One leucine, exposed on a helix of the target, sits at the heart of this binding site, with binder side chains gathered around it. The target is a polymerase nucleotidyl transferase domain-containing protein from Bacillota, possibly just one domain of it, and the binder is a three-helix minibinder of 65 residues. All structures here, and all judgments of whether a mutation helps binding, come from computation rather than measurement.

Target sequence: MAPSIDQIVKGISIVAQEYPIKKAELFGSLARGQGRPDSDVDLLVEFTTPRVSLLTLNGVKYRLEELLGTEVDVVHGPLPKSSILEIDKRISVYGA

Starting binder: MDFITKLAEEARLLLKDGKKKGKERKAGWMIYEYILYQLSETEDEKEREILKEYLDFFFERYVKN

Modelled complex:
Amino acid sequence: MAPSIDQIVKGISIVAQEYPIKKAELFGSLARGQGRPDSDVDLLVEFTTPRVSLLTLNGVKYRLEELLGTEVDVVHGPLPKSSILEIDKRISVYGA
Amino acid sequence: MDFITKLAEEARLLLKDGKKKGKERKAGWMIYEYILYQLSETEDEKEREILKEYLDFFFERYVKN
């Protein structure tokens, strides 16, 4: 039900061949080891260009959902200081 | 088509799709974070003013609660 970290790494590697992804980090419940069968995959994704369109960001989300079989939330990174998201744990799943 | 006009159209499409799937609030939250990122990166004061208006709209409607 919830994908393993290895499955997430493999899925994002495929999507990165199709989209200008620079790096991606897993956060949220799966990154904390507290995943449930219905948990979303939460990803912070940086791109090789700073101004990708909203549709591009959404395309990455749906492509990953197709590959992983679960709901994926994509946040454009790096995270701005004013963001209300508090990310306590990150696991690199693409790029350095 | 300029960035702001394109963003408005794309947001409308994503919200429409989200509404069909019962996920409108999630779509709105995603758009909010996207606007926040874009605001952190833009130096054009006219564009910044519009993005702040959009940010406030999406925050109040989809994020505040």
């Amino acid at each position: 039900m919830a994908p393993s970290i290895d499955q997430i790494v493999k899925g994002i590697s495929i999507v990165a061949q199709e989209y200008p992804i620079k790096k991606a980090e897993l956060f949220g419940s799966l990154a904390r080891g507290q995943g449930r069968p219905d948990s979303d995959v939460d990803l912070l994704v940086e791109f090789t260009t700073p101004r990708v369109s909203l549709l591009t960001l959404n395309g990455v989300k749906y492509r990953l959902e197709e590959l992983l079989g679960t709901e994926v939330d994509v946040v454009h990174g790096p995270l701005p200081k004013s963001s209300i998201l508090e990310i306590d744990k990150r696991i690199s799943v693409y790029g350095a | 088509m300029d960035f702001i006009t394109k963003l408005a159209e794309e947001a409308r499409l994503l919200l429409k799709d989200g509404k069909k799937k019962g996920k409108e609030r999630k779509a709105g939250w995603m758009i909010y974070e996207y606007i926040l990122y874009q605001l952190s990166e833009t130096e054009d004061e006219k564009e910044r003013e519009i993005l702040k208006e959009y940010l406030d709209f999406f925050f109040e409607r989809y994020v505040k609660n």

That leucine is the target's Leu54, surrounded by the binder's Leu7, Glu10, Leu14, Ile31 and Tyr34. The target also offers Arg51, an acidic patch of Asp40, Glu71 and Asp73, and a loop running from Gly77 to Leu85. Each round mutates the best design so far, which at first is the starting binder.

## Round 1: Gln38 and Glu47

Given glutamate in place of Gln38 and leucine in place of Glu47, the variant is expected to bind far less well than the starting binder.

Both original residues engage the target's Arg51, Gln38 in helix 2 by a hydrogen bond and Glu47 in helix 3 by a salt bridge. Leucine cannot pair with a charge, and the new glutamate apparently does not compensate. The variant cannot be placed reliably on the target, so its contacts are unknown.

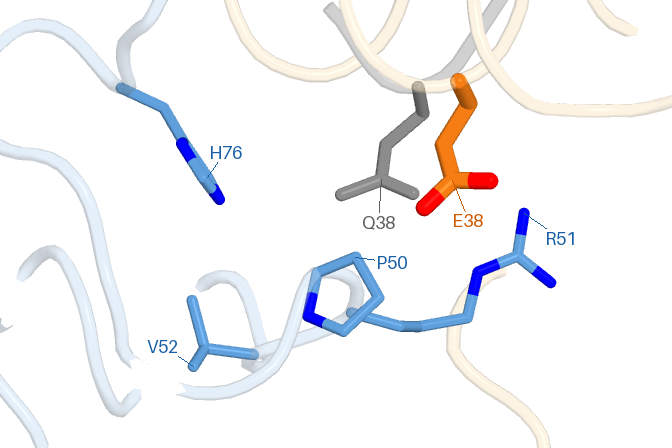
Glutamate in place of Gln38, overlaid on the earlier pose near Arg51, with the old side chain gray, the new one orange and target residues blue. Throughout, dashed lines are the polar contacts of just the one model drawn; the text counts only contacts that most of the models share.

## Round 2: Lys26 and Val63

With arginine in place of Lys26 and phenylalanine in place of Val63, predicted engagement of the target wanes sharply.

In helix 2, Lys26 forms salt bridges with the target's Asp40, Glu71 and Asp73. Arginine keeps the charge but trades Glu71 for the target's Asp42. In helix 3, Phe63 rests against the target's Ile84, which valine only grazes, but the binder's Lys23, Met30 and Ser40 lose packing. Either mutation could be responsible.

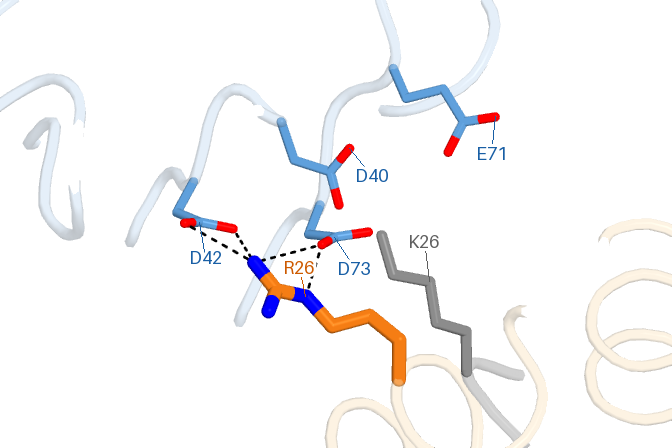
Arginine in place of Lys26, with the target's Asp40, Asp42, Glu71 and Asp73.

## Round 3: Glu33 and Glu47

For the variant with isoleucine in place of Glu33 and aspartate in place of Glu47, the modelled interface binds much worse.

Glu33, in helix 2, hydrogen-bonds to the target's Ser83 and lies against Leu85, whereas isoleucine only brushes that region. Aspartate, a carbon shorter than glutamate, loses the salt bridge to the target's Arg51. Both replacements may simply lack reach.

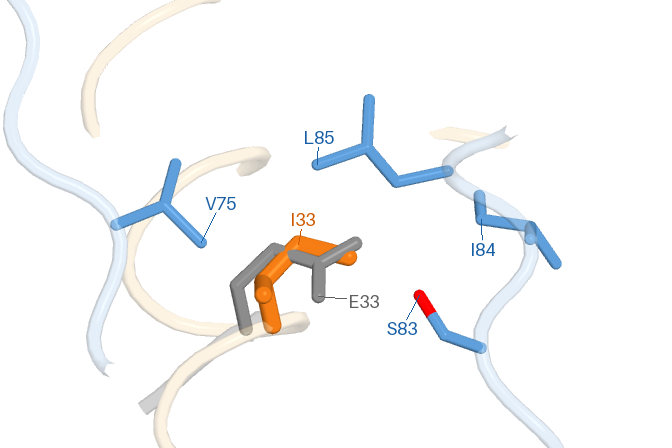
Isoleucine in place of Glu33, with the target's Val75, Ser83, Ile84 and Leu85.

## Round 4: Lys26

Given only arginine in place of Lys26, the variant is expected to fall short of the starting binder.

Arginine again pairs with the target's Asp40, Asp42 and Asp73 and leaves Glu71, against which the binder's Lys23 also stops packing. Lysine's compact charged tip probably fits this patch better than a broad guanidinium group. The loss is smaller than in round 2, suggesting that Phe63 added to it there.

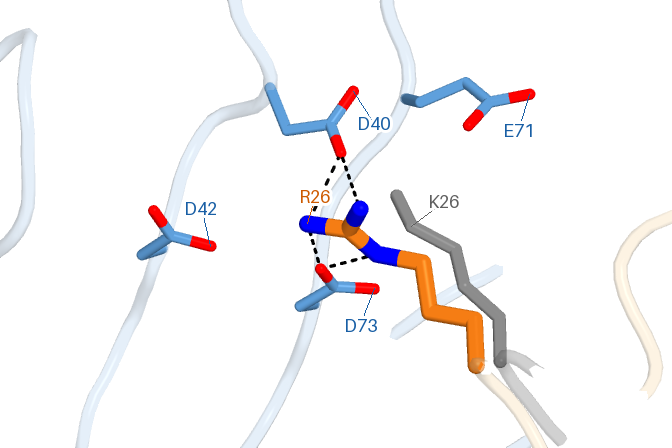
Arginine in place of Lys26, among the target's Asp40, Asp42, Glu71 and Asp73.

## Round 5: Glu10 and Lys21

With threonine in place of Glu10 and leucine in place of Lys21, computed engagement of the target drops steeply.

Both lie in helix 1. Threonine still touches the target's Leu54 and Leu55 but loses glutamate's hydrogen bond to the Leu54 backbone. Leucine gives up lysine's hydrogen bond to the target's Tyr62, and the binder's Asp17 releases that tyrosine too. The helix seems less well anchored, though this round cannot say which loss matters.

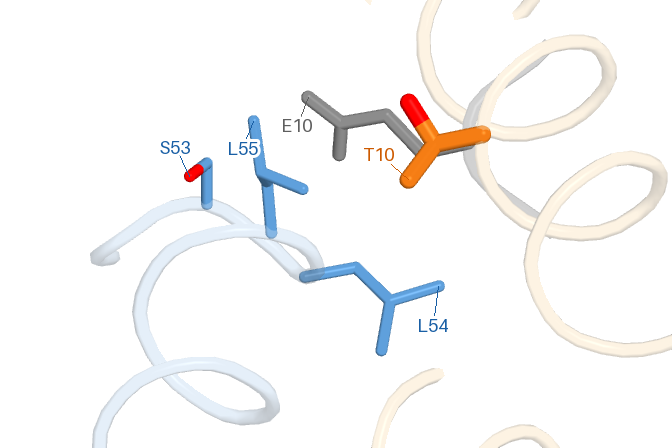
Threonine in place of Glu10, beside the target's Ser53, Leu54 and Leu55.

## Round 6: Leu36

For the variant with glutamate in place of Leu36, the interface is predicted to bind better.

Leu36, in helix 2, lies against the target's Pro80, Ser82 and Ser83. Glutamate hydrogen-bonds to Ser83 and the backbone of Ile84, so it probably satisfies polar loop groups that leucine can only cover. The binder's Glu33 leaves Ser83 and Leu85 for Val75, while its Tyr32 settles against Ile84. Glu36 is carried forward in the new best design so far.

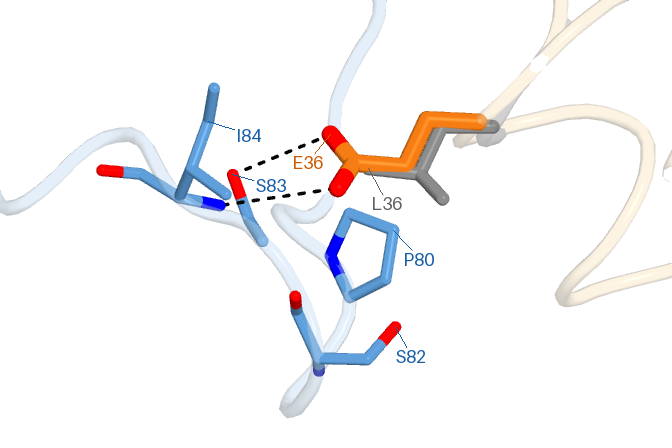
Glutamate in place of Leu36, with the target's Pro80, Ser82, Ser83 and Ile84.

## Round 7: Trp29 and Glu33

Given phenylalanine in place of Trp29 and methionine in place of Glu33, the variant is expected to surpass the best design so far.

In helix 2, the smaller ring at position 29 mostly withdraws from the target's Ile84. Methionine extends glutamate's contact with the target's Val75 to Ile84 and Leu85, and the binder's Val63 also closes on Ile84. A long, flexible, nonpolar chain plausibly suits this greasy patch better than a carboxylate or the short, branched isoleucine of round 3. Neither mutation can take sole credit, and both are carried forward.

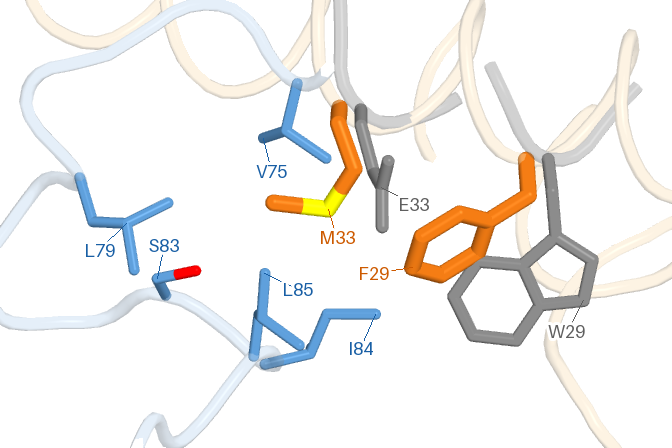
Methionine in place of Glu33 and phenylalanine in place of Trp29, near the target's Val75, Ile84 and Leu85.

## Round 8: Tyr34 and Phe59

With phenylalanine in place of Tyr34 and tyrosine in place of Phe59, predicted engagement of the target persists about unchanged.

Position 34, in helix 2, loses its hydrogen bond to the backbone of the target's Val52 but stays against Ser53, Leu54, Leu57 and His76. The ring appears to matter more than the hydroxyl. Position 59, in helix 3, loses only a faint touch on the target's Ile84. Neither mutation is kept.

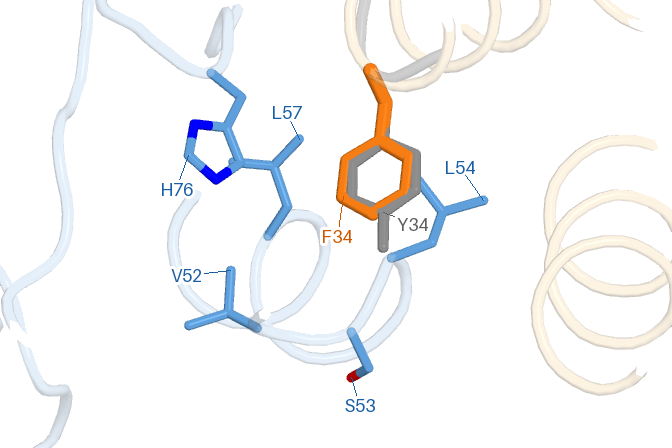
Phenylalanine in place of Tyr34, with the target's Val52, Leu54, Leu57 and His76.

## Round 9: Phe3 and Glu36

For the variant with aspartate in place of Phe3 and leucine in place of Glu36, the computed interface binds far worse.

In helix 1, Phe3 lies against the target's Arg51, and aspartate makes no lasting contact despite its complementary charge. Leu36 still touches the target's Pro80 and Ser83 but cannot hydrogen-bond to the loop, and the binder's Met33 slips off Ile84. Undoing round 6 likely explains part of the loss.

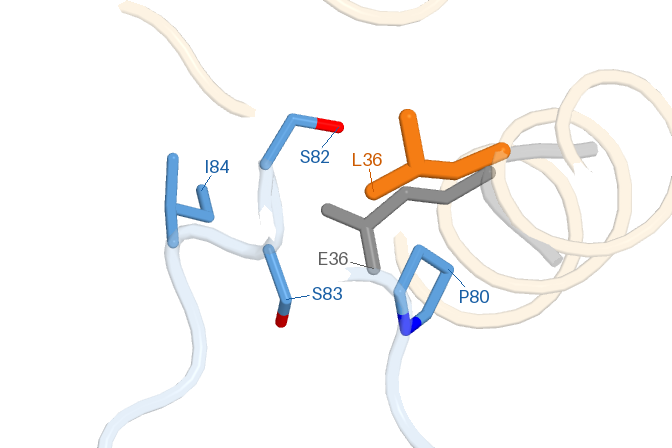
Leucine in place of Glu36, with the target's Pro80, Ser82, Ser83 and Ile84.

## Round 10: Lys21

Given valine in place of Lys21, the variant is expected to roughly equal the best design so far.

The target's Tyr62 loses its hydrogen bonds to both Lys21 and the binder's Asp17. These peripheral bonds seem to be worth little, perhaps because water can replace them. That points suspicion in round 5 toward Thr10. Valine is not kept.

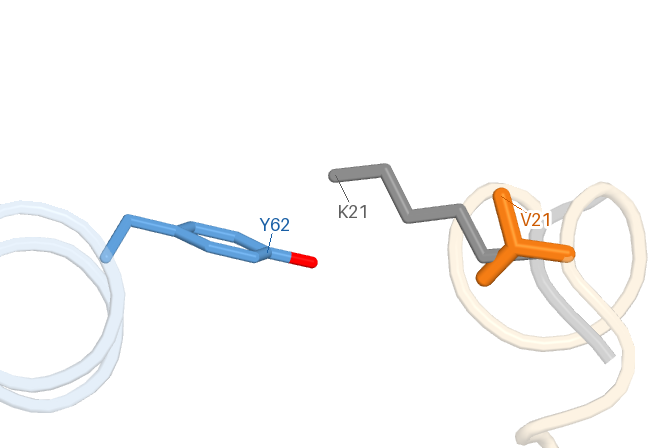
Valine in place of Lys21, with the target's Tyr62.

## Round 11: Glu24 and Phe59

With glycine in place of Glu24 and tyrosine in place of Phe59, modelled engagement of the target stays much the same.

Position 24, early in helix 2, has no persistent target contact with either residue, and position 59 again gives up its slight brush with the target's Ile84. Little changes at the interface, and neither mutation is kept.

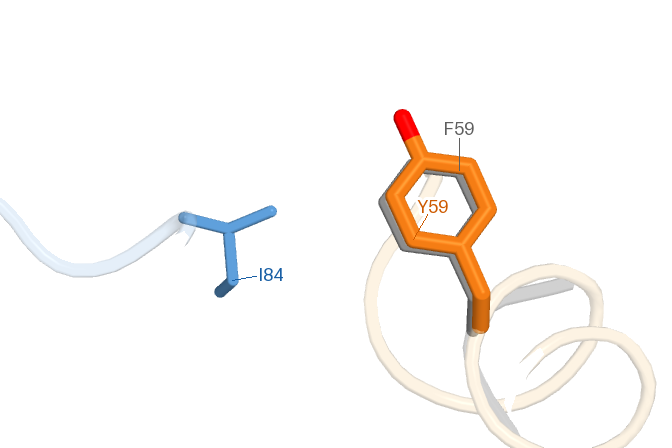
Tyrosine in place of Phe59, with the target's Ile84.

## Round 12: Ala11 and Tyr32

For the variant with phenylalanine in place of Ala11 and aspartate in place of Tyr32, the interface is predicted to bind much worse.

Phe11, in helix 1, presses on the target's Leu54, which alanine scarcely reaches. However, the binder's Ile31 loses Leu54 and its Met30 loses Leu57 and Asn58, as though the ring wedges them away. In helix 2, aspartate also gives up most of Tyr32's contact with the target's Ile84. Crowding and lost nonpolar cover may both contribute.

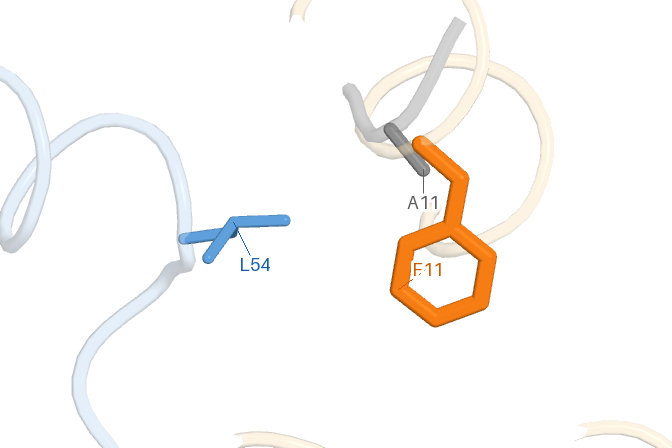
Phenylalanine in place of Ala11, beside the target's Leu54.

## Round 13: Phe3 and Tyr34

Given leucine in place of Phe3 and phenylalanine in place of Tyr34, the variant is expected to fall short of the best design so far.

Leucine only skims the target's Arg51, and the binder's Glu47 loses its salt bridge there. Phe34 keeps the target's Ser53 and Leu54 but loses Val52, Leu57 and His76. Since Phe34 was tolerated in round 8, Leu3 is the likelier cause, perhaps because a flat aromatic face supports arginine better.

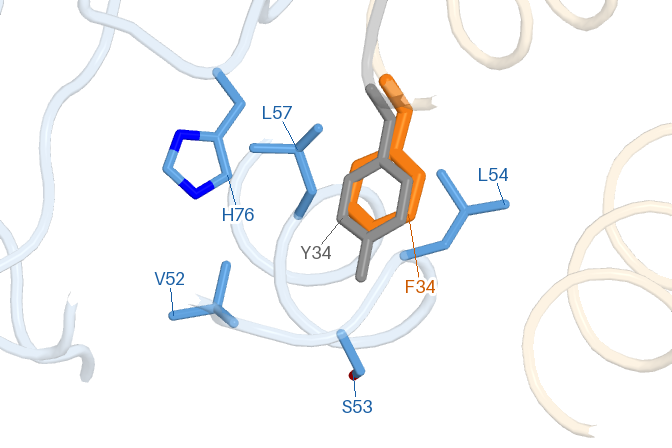
Phenylalanine in place of Tyr34, near the target's Ser53, Leu54, Leu57 and His76.

## Round 14: Tyr32 and Tyr37

With tryptophan in place of Tyr32 and phenylalanine in place of Tyr37, predicted engagement of the target weakens greatly.

Both helix 2 positions keep their target partners: Ile84 for position 32, and His76, Gly77 and Pro78 for position 37. Yet the binder's Met33 and Val63 lose Ile84, and its Tyr34 loses Leu57. The bulkier tryptophan may displace its neighbors, though it is not tested alone.

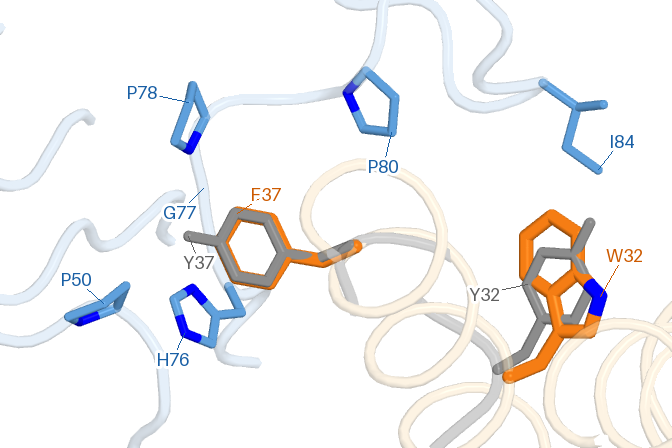
Phenylalanine in place of Tyr37 and tryptophan in place of Tyr32, with the target's His76, Gly77, Pro78 and Ile84.

## Round 15: Lys26 and Thr42

For the variant with phenylalanine in place of Lys26 and valine in place of Thr42, the modelled interface binds far worse.

Phenylalanine removes the positive charge facing the target's acidic patch. Valine removes the hydroxyl with which Thr42, in a binder loop, can hydrogen-bond to the target's Arg51. No dependable bound arrangement emerges, so these explanations rest on the old contacts alone.

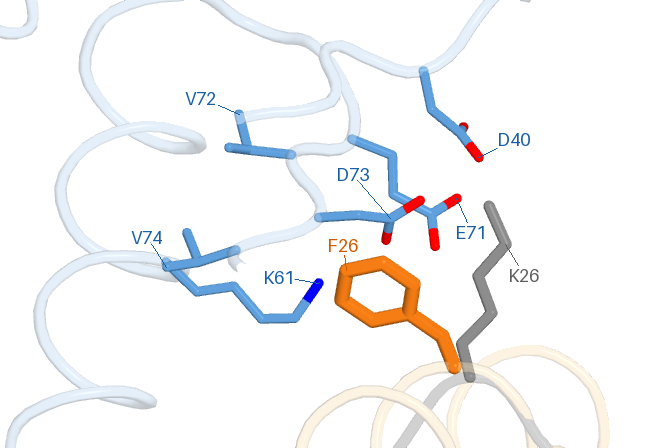
Phenylalanine in place of Lys26, overlaid on the earlier pose near the target's Asp40, Glu71 and Asp73.

## Round 16: Lys23 and Glu36

Given asparagine in place of Lys23 and leucine in place of Glu36, the variant is expected to trail the best design so far by a wide margin.

In helix 2, asparagine reduces a salt bridge and packing with the target's Glu71 to a hydrogen bond. As in round 9, Leu36 forfeits the bonds to the target's Ser83 and Ile84, and the binder's Met33 leaves Ile84. The repetition suggests that Glu36 helps hold the loop against the methionine.

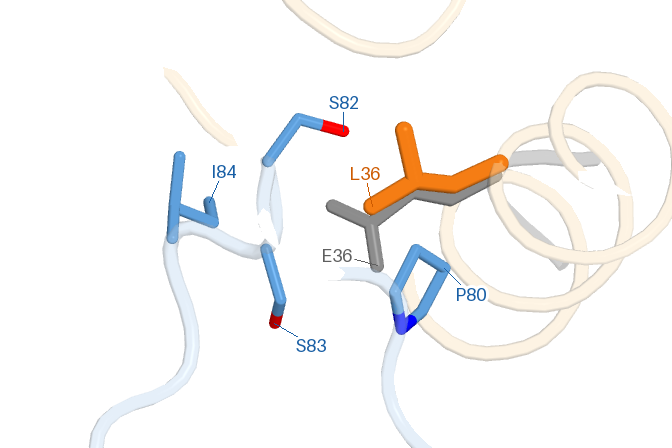
Leucine in place of Glu36, beside the target's Pro80, Ser82, Ser83 and Ile84.

## Round 17: Leu14

With aspartate in place of Leu14, computed engagement of the target wanes.

Leu14, in helix 1, covers the target's Leu54 and Asn58. Aspartate hydrogen-bonds to Asn58 but leaves Leu54, and the binder's Met30 and Ile31 also lose their hold on that target helix. New hydrogen bonds from the binder's Tyr34 and Tyr37 to the target backbone apparently cannot repay the disrupted hydrophobic cluster.

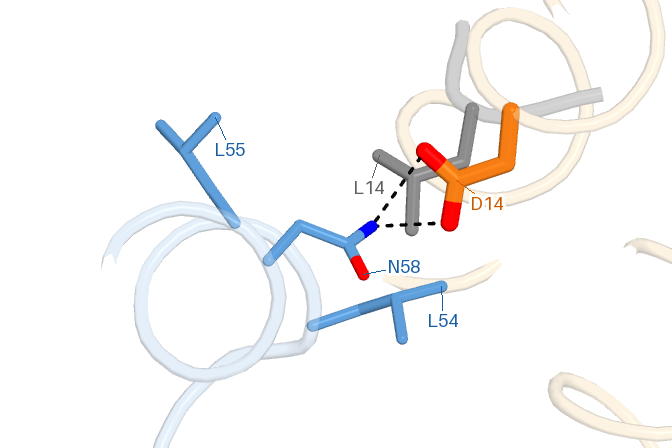
Aspartate in place of Leu14, with the target's Leu54, Leu55 and Asn58.

## Round 18: Asp17 and Tyr37

For the variant with glutamate in place of Asp17 and phenylalanine in place of Tyr37, the interface is predicted to bind about as well as before.

Glu17, in helix 1, keeps the hydrogen bond to the target's Tyr62 and adds packing against it. Phe37 preserves the contacts with the target's His76, Gly77 and Pro78. Its missing hydroxyl seems unimportant, which makes Trp32 the likelier problem in round 14. Neither mutation is kept.

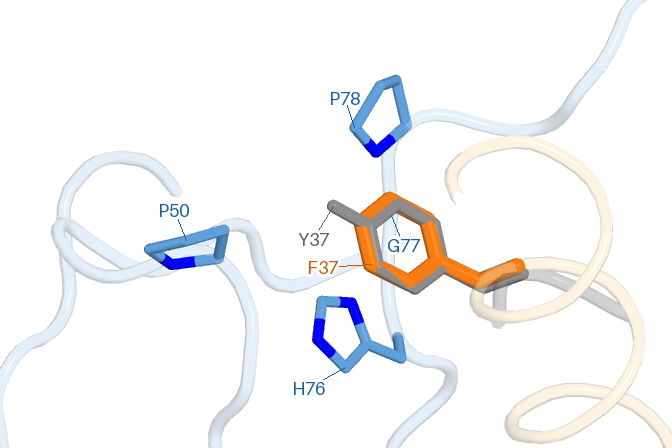
Phenylalanine in place of Tyr37, with the target's Pro50, His76, Gly77 and Pro78.

## The resulting design

The best design overall comes from round 7 and carries Phe29, Met33 and Glu36. It is predicted to bind better than the starting binder, with a confidently modelled interface.

Final binder: MDFITKLAEEARLLLKDGKKKGKERKAGFMIYMYIEYQLSETEDEKEREILKEYLDFFFERYVKN

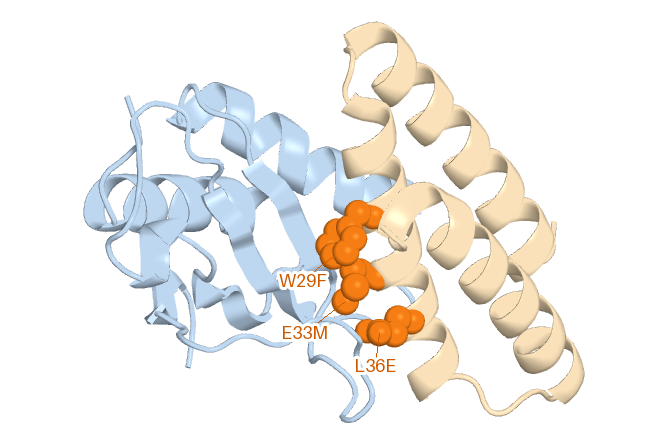
The final complex, with the target pale blue, the binder pale orange and the side chains that differ from the start as orange spheres.

## What this target wants

The predictions favor a snug nonpolar cluster around the target's Leu54, Leu57 and Asn58, built from the binder's Leu7, Leu14, Met30, Ile31 and an aromatic ring at 34, with Glu10 bonding to the target backbone. Charge at binder position 14 is disfavored, and bulk at 11 is suspect.

Along the target's loop, they favor glutamate at binder position 36 for Ser83 and the Ile84 backbone, and an aromatic ring at 37. Methionine at 33, introduced together with Phe29, covers the target's Val75, Ile84 and Leu85. Tyrosine is the safest choice at 32, as is valine at 63.

The target's acidic patch favors lysine over arginine at binder position 26, supported by Lys23. Around the target's Arg51, the binder's Phe3, Gln38, Thr42 and Glu47 are best retained, although each was changed only alongside another residue. Binder positions 17, 21, 24 and 59 appear more forgiving. Above all, the predictions argue against gaining a local contact at the cost of loosening the packing around Leu54 or Ile84 of the target.